The target is a DUF111 family protein from an Aerophobetes bacterium, or possibly one domain of it. Its site combines an exposed strand, a neighbouring helix and nearby loops.

Target sequence: MREEIYILETNVDDVDGEILGTIIEDFTNEGALDISILPCISKKNRPSHLIRVICHEKYYPKLVKRLMKETGCLGVRVIRCERFIAERDIKTLKVRLMGKERSVRVKVSRMEGEEINVKAEFEDLRRLSRELGLPLRKLREEVMRQIREEPVQ

Starting design, a 73-residue minibinder: SNRPLDMDDLRAFQAWARKLSKDQLEEVIEAIQDAEGQGVGIAFQPEPNYIVEFFPNNYDLLIAFLRELVKQR

Computed backbone of the complex, before any changes:
């Protein structure tokens, strides 16, 4: 599925971490789909931050105004683009671990009906790792191996 | 982008820019040049609750105006 988004960007220096933290919290509550703050070196060879906000058109004017108010920046770059959104589904699959059948939730991503990605749910892997005393990395490898193969059991 | 220039937006931008210091004018020029390099729009707030947006086909005009103001400082 395609949807339109706005990407709002500005580079700021002289903005402290308390203000940056406030921006992240407030913008999320005001309709931002995502916000990222990237450390960088400014043109003046000083530490600065790139603030990037993703939103829908409905929230664009408000978020631009708020960004200028909180940072003091004099201009905000506006990028109109589209993103592709994969269809996502959650399925519970059975795997066999240490001689017992276990349930693991998996996220299945599809594009135009074709499966493009399958991932085991992290929280299930973490739980099983603690229950079985297995390293998380090894557990994930074995779970993913079984998911890509039909169980023989 | 080939978007029509709104003359009310331009007028508001120019009035706002005339109030800026030399350092602020240079900051605005740099912001426009950054947007130009990426081929994207840029937004300003010349008045409370008034957001104006410009597009790459306008940037030469805006920069020329801003540079004239810098020379006058």

The target's strand carried V76 through R80, with L74 and G75 in the loop leading into it, and the helix presented Y60, P61, V64, K65, M68 and K69. Its E9, D13, K43, K44 and R46 completed the site. Every structure and binding effect described here was computed, and none was measured.

## Design 1: W16M

W16, in the binder's first helix, packed against the target's L74. With W16M applied, predicted binding was about the same, and the starting design remained the running best. Methionine made no lasting contact, while the binder's E30 gained a salt bridge to target K44 and its Q38 a hydrogen bond to target R77. The indole seemed dispensable, perhaps because other binder residues also covered L74.

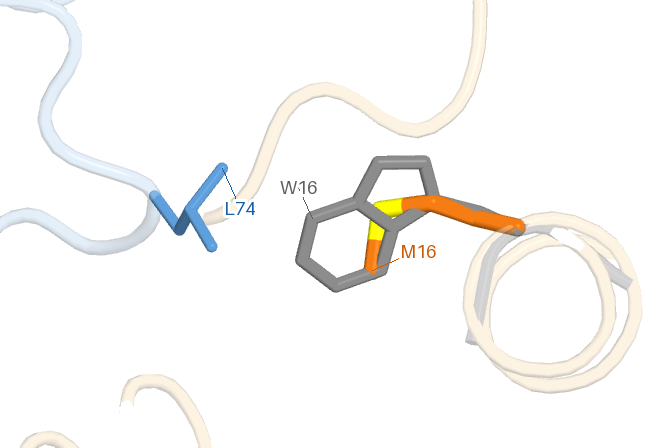
W16M beside the target's L74, with the old side chain gray, the new one orange and target residues blue. Each close-up shows one of several predicted models, with close polar atoms joined by dashes; the discussion ignores those that don't recur across predictions.

## Design 2: E53Y

E53, on the binder's second strand, hydrogen-bonded to target Y60, packed on V78 and formed a salt bridge with R80. Once E53Y was made, the binder was expected to grip far more loosely than the running best. No reliable pose emerged. Tyrosine is bulky and uncharged, and presumably could not replace a carboxylate serving two polar partners.

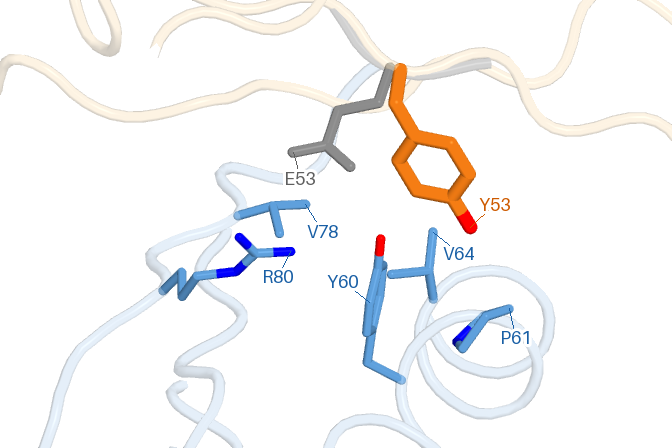
E53Y with the target's Y60, P61, V64, V78 and R80.

## Design 3: E27V/A35D/Q38V/A43Y

In the binder's second helix, E27 lay against target L74, A35 grazed R77, and Q38 brushed E9, R77 and I79. A43, on its first strand, packed on target V64 and shared a backbone hydrogen bond with V76. Predicted binding for this variant was judged far worse than the running best's. Its placement was uncertain. Tyrosine may have crowded the paired strands, but none of the swaps was tested alone.

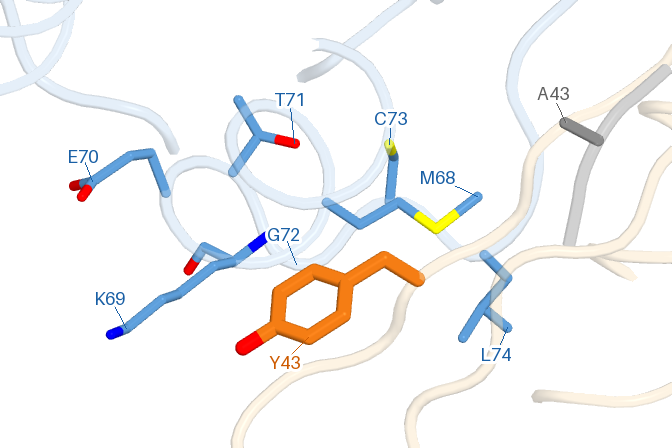
A43Y laid onto the earlier design's pose, with target residues M68 through L74.

## Design 4: E27R/I42L/A43P/E53D

The binder's E27 touched target L74 and its I42 touched G75, while A43 paired with target V76 and E53 engaged Y60, V78 and R80. With these swaps applied, predicted binding fell sharply, and there was no dependable pose. Proline lacks the amide hydrogen used in strand pairing, and aspartate has less reach than glutamate. Either could have contributed.

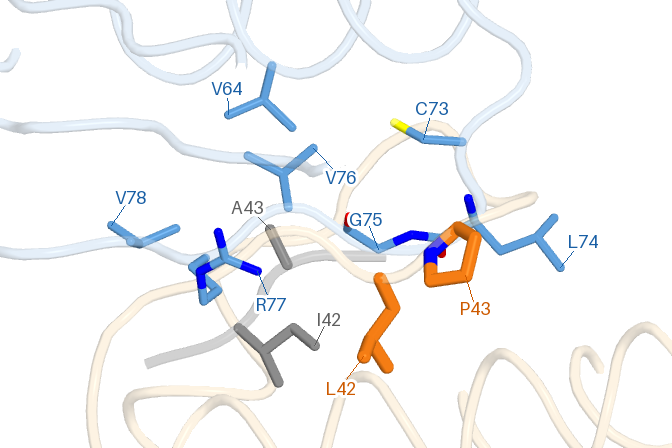
A43P and I42L laid onto the earlier design's pose, with the target's V64 and C73 through V78.

## Design 5: I51Q

I51, in a binder loop, rested on V64 and K65 of the target helix. Once I51Q was made, the modelled grip was far looser than the running best's. The binder could not be placed with confidence. Valine and the hydrocarbon stem of lysine offer a greasy surface, which probably suited isoleucine much better than a polar amide.

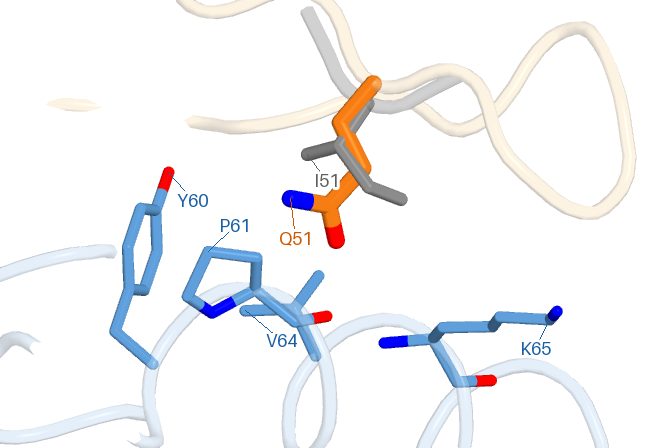
I51Q laid onto the earlier design's pose, with the target's Y60, P61, V64 and K65.

## Design 6: R3A

R3, near the binder's N-terminus, sat close to another positive charge, the target's R80. The R3A variant was judged better in predicted binding and became the running best. Alanine made no steady contact, so the gain likely came from relieving repulsion. Elsewhere, the binder's Q38 gained a hydrogen bond to target R77, and its F55 came off R80.

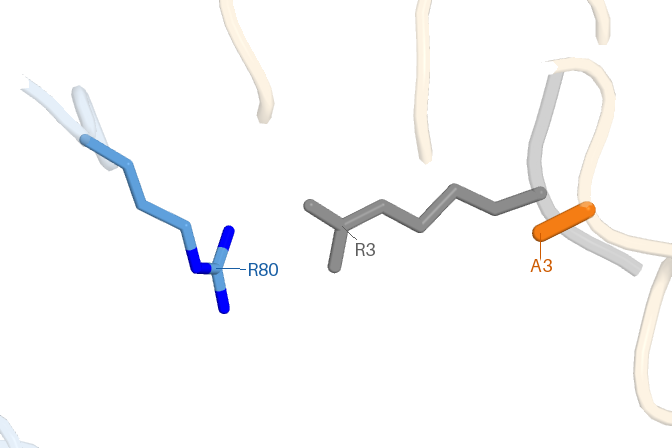
R3A near the target's R80.

## Design 7: Q45L

Q45, in the loop after the binder's first strand, packed on target K65. With Q45L applied, binding was predicted to be enhanced, and the swap joined R3A in the running best. Leucine kept the K65 contact and also reached the target's M68. It plausibly helped by covering more of the helix's nonpolar face.

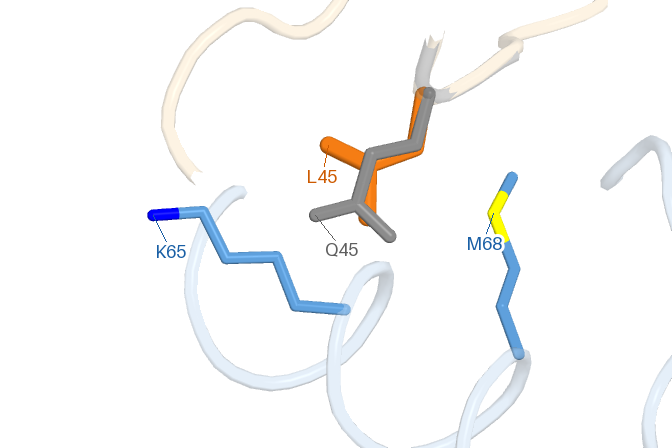
Q45L with the target's K65 and M68.

## Design 8: E27R/A31N/Y50R/N58H

The binder's E27 lay on target L74. A31 in the same helix, Y50 in a loop and N58 in the third helix had no lasting target contacts. Once these swaps were made, the binder was expected to grip more tightly, and all four were carried into the running best.

R27 still packed on L74 and formed a salt bridge with target D13, although it also approached the positive R46. N31 hydrogen-bonded to the backbone of L74, while R50 and H58 made no steady contact. The binder's L45 now reached target K69, and its N49 lost a hydrogen bond to K65. The new polar contacts were plausible contributors, but this design could not separate them.

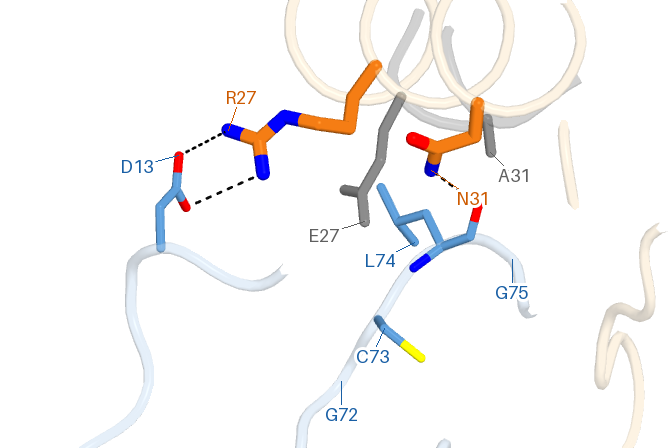
E27R and A31N with the target's D13 and G72 through G75.

## Design 9: Q24E/R27E/G41A/R50Y

The binder's Q24 and R27 both packed on target L74, with R27 also bridging to D13 near R46. G41 paired with the backbone of target V78, and R50 had no steady partner. Predicted binding was judged about equivalent, so the running best stood.

Both glutamates still touched L74, A41 kept the backbone bond, and Y50 stayed clear of the target. The D13 salt bridge went, along with the R46 repulsion and the binder's E53 packing on V78. This suggested that neither arginine was essential, though the swaps could have offset one another.

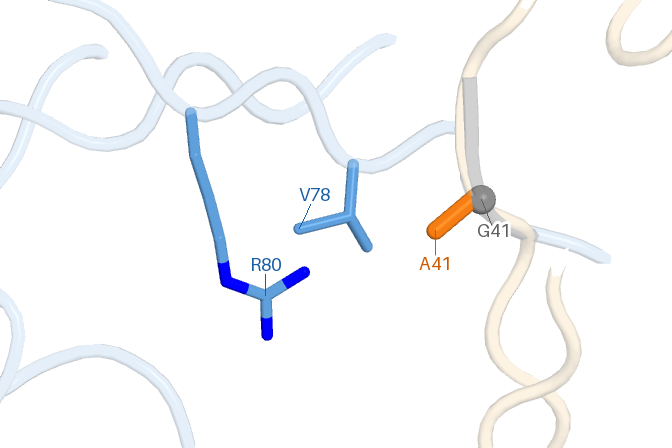
G41A with the target's V78 and R80.

## Design 10: E53R

The binder's E53 still engaged target Y60, V78 and R80. With E53R applied, predicted binding was reduced. Arginine packed on Y60 and V78 but made neither the hydrogen bond nor the salt bridge. Elsewhere, binder N49 regained target K65, L45 lost K69, and R27 drew away from R46. As with tyrosine, the missing carboxylate was the likely cost, since packing alone did not suffice.

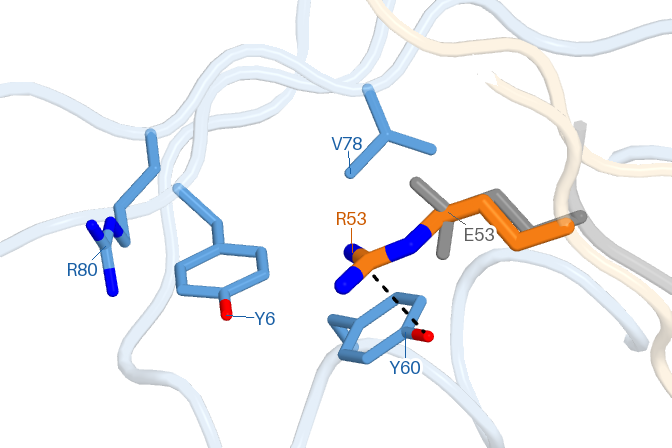
E53R with the target's Y6, Y60, V78 and R80.

## Design 11: E30M/L45S/I51R/E53K

The binder's E30 only grazed target K44. Its L45 covered K65, M68 and K69, I51 covered P61, V64 and K65, and E53 held Y60, V78 and R80. Once these swaps were made, the expected grip was far looser, with no trustworthy pose. Two hydrophobic contacts and the acid were replaced together, and positive charge was added facing a basic surface. Any of these could have mattered.

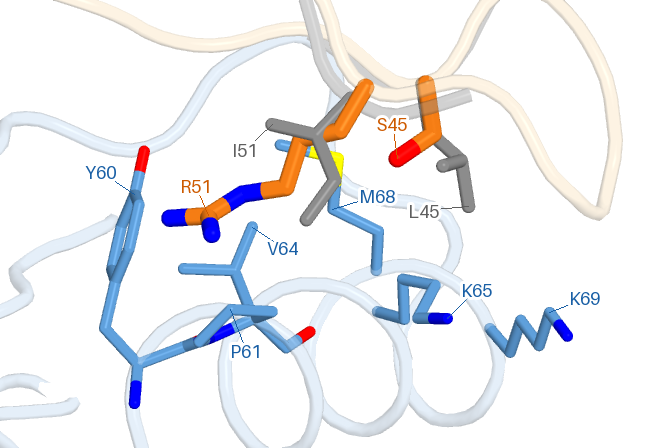
I51R and L45S laid onto the earlier design's pose, with the target's Y60, P61, V64, K65, M68 and K69.

## Design 12: E53P

This swap again replaced the binder glutamate that met target Y60, V78 and R80. The E53P variant's predicted binding was judged far worse than the running best's. Proline scarcely reached Y60 and lost the other contacts. Besides removing the carboxylate, it may have distorted the binder's second strand.

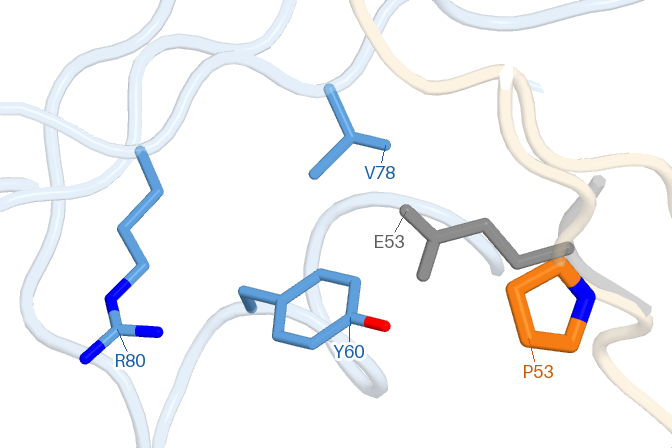
E53P with the target's Y60, V78 and R80.

## Design 13: A35G

In the running best, A35 of the binder's second helix packed on target R77. With A35G applied, binding was predicted to weaken. Glycine made no lasting contact, and the binder's R27 moved away from target R46. The methyl group probably provided useful packing, and glycine may also have loosened the helix.

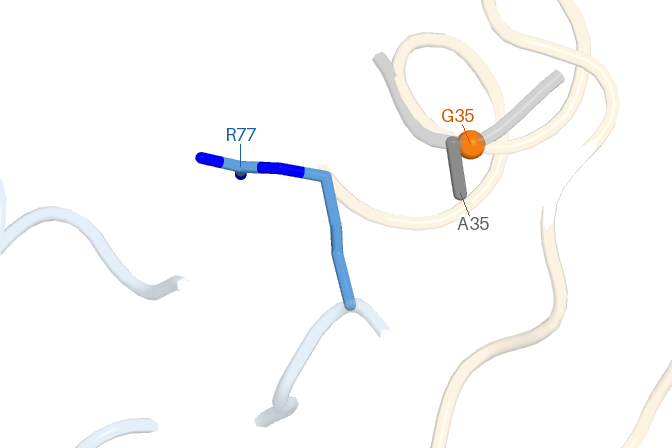
A35G beside the target's R77.

## Design 14: G41H

G41, on the binder's first strand, shared a backbone hydrogen bond with target V78. Once G41H was made, the modelled grip was looser than the running best's. The backbone bond survived, but the binder's E53 no longer packed on V78. That contact had also vanished in the alanine-containing design without a net penalty, so it could not by itself explain the result. Histidine may simply have been too large here.

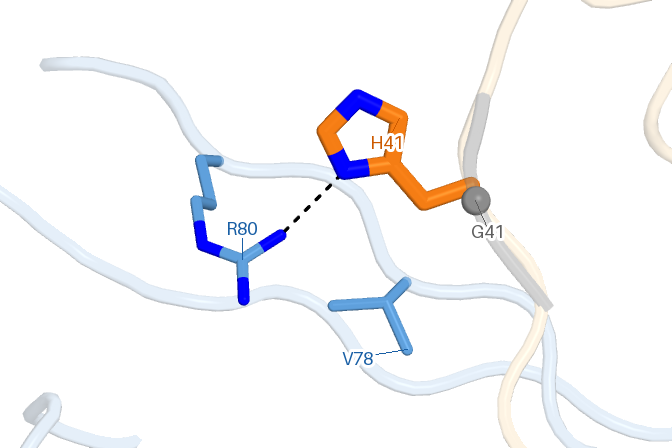
G41H with the target's V78 and R80.

## Design 15: R27E

The binder's R27 packed on target L74, bridged to D13 and lay near R46. The R27E variant was judged about equivalent in predicted binding, and arginine stayed in the running best. Glutamate kept only the L74 contact, so the lost attraction and lost repulsion may have roughly cancelled. This made N31 a likelier source of the gain in design 8, although it was never isolated.

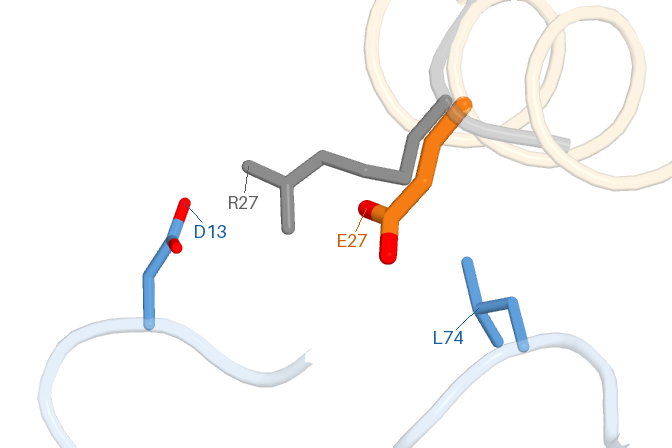
R27E with the target's D13 and L74.

## Design 16: Q24F/D34G/A35P/A43R

The binder's Q24 touched target L74, D34 formed a salt bridge with target K43, A35 packed on R77, and A43 paired with V76. With these swaps applied, predicted binding was greatly reduced, and no convincing pose was found. Adjacent glycine and proline could have broken the second helix, and arginine could have crowded the strand, but the effects were inseparable.

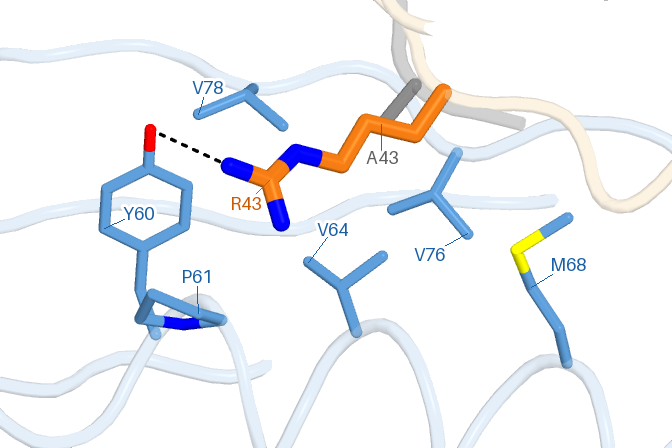
A43R laid onto the earlier design's pose, with the target's Y60, P61, V64, M68, V76 and V78.

## Design 17: N31D/Q38S/F44Y/P48I

The binder's N31 hydrogen-bonded to the backbone of target L74, and Q38 to R77. Its F44 packed on L74 and G75, and P48 made a backbone hydrogen bond to K69. Once these swaps were made, the binder was expected to grip more loosely than the running best.

Y44 kept its packing, but D31 and S38 lost their contacts and I48 only skimmed target K65 and K69. The binder's R27 also left L74 and R46, and I42 left G75. The lost hydrogen bonds offered a likely explanation, though no single swap could be blamed.

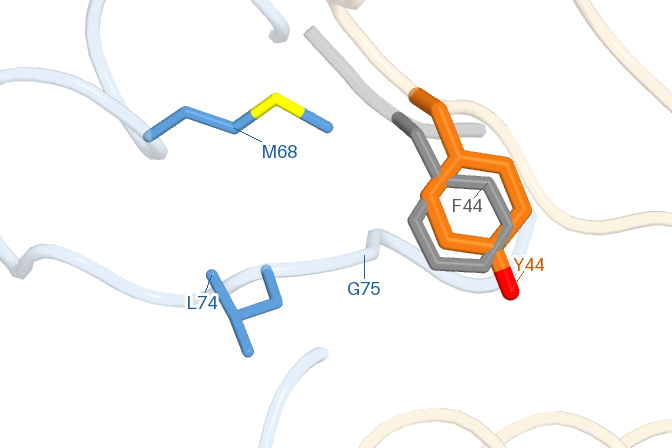
F44Y with the target's M68, L74 and G75.

## The final design

The best overall was design 8, carrying R3A/E27R/A31N/Q45L/Y50R/N58H. Its predicted binding was far better than the starting design's, and its interface was modelled with confidence.

Final sequence: SNAPLDMDDLRAFQAWARKLSKDQLERVIENIQDAEGQGVGIAFLPEPNRIVEFFPNHYDLLIAFLRELVKQR

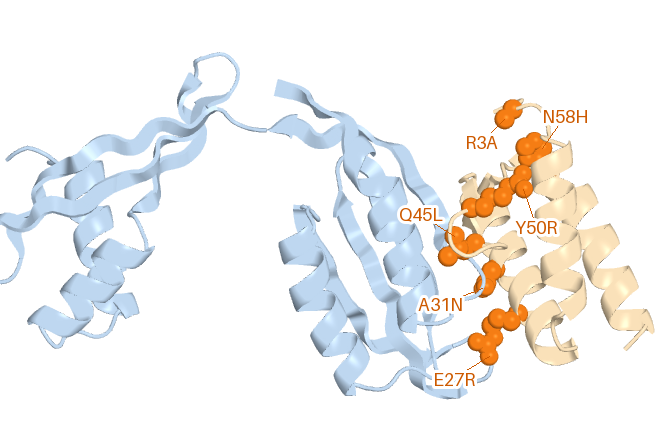
The whole final complex, with the target pale blue, the binder pale orange and side chains that differ from the start as orange spheres.

## What this target wants

The predictions favored a binder strand paired with the target's V76 and V78, with small residues at binder positions 41 and 43. Histidine at 41 was unfavorable, while the evidence against bulk or proline at 43 came only from combined swaps. Beside the strand, they favored hydrophobic L45 and I51 against the target helix, and glutamate at 53 to meet target Y60 and R80.

The binder's W16, Q24, R27, V28 and F44 surrounded target L74, with some latitude at 16 and 27. Alanine was preferred to glycine at 35, against target R77. The binder's N31, D34 and Q38 supplied polar contacts whose individual worth remained untested. Above all, the predictions argued against positive charge near target R80, a polar side chain at binder position 51, and giving up the glutamate at 53.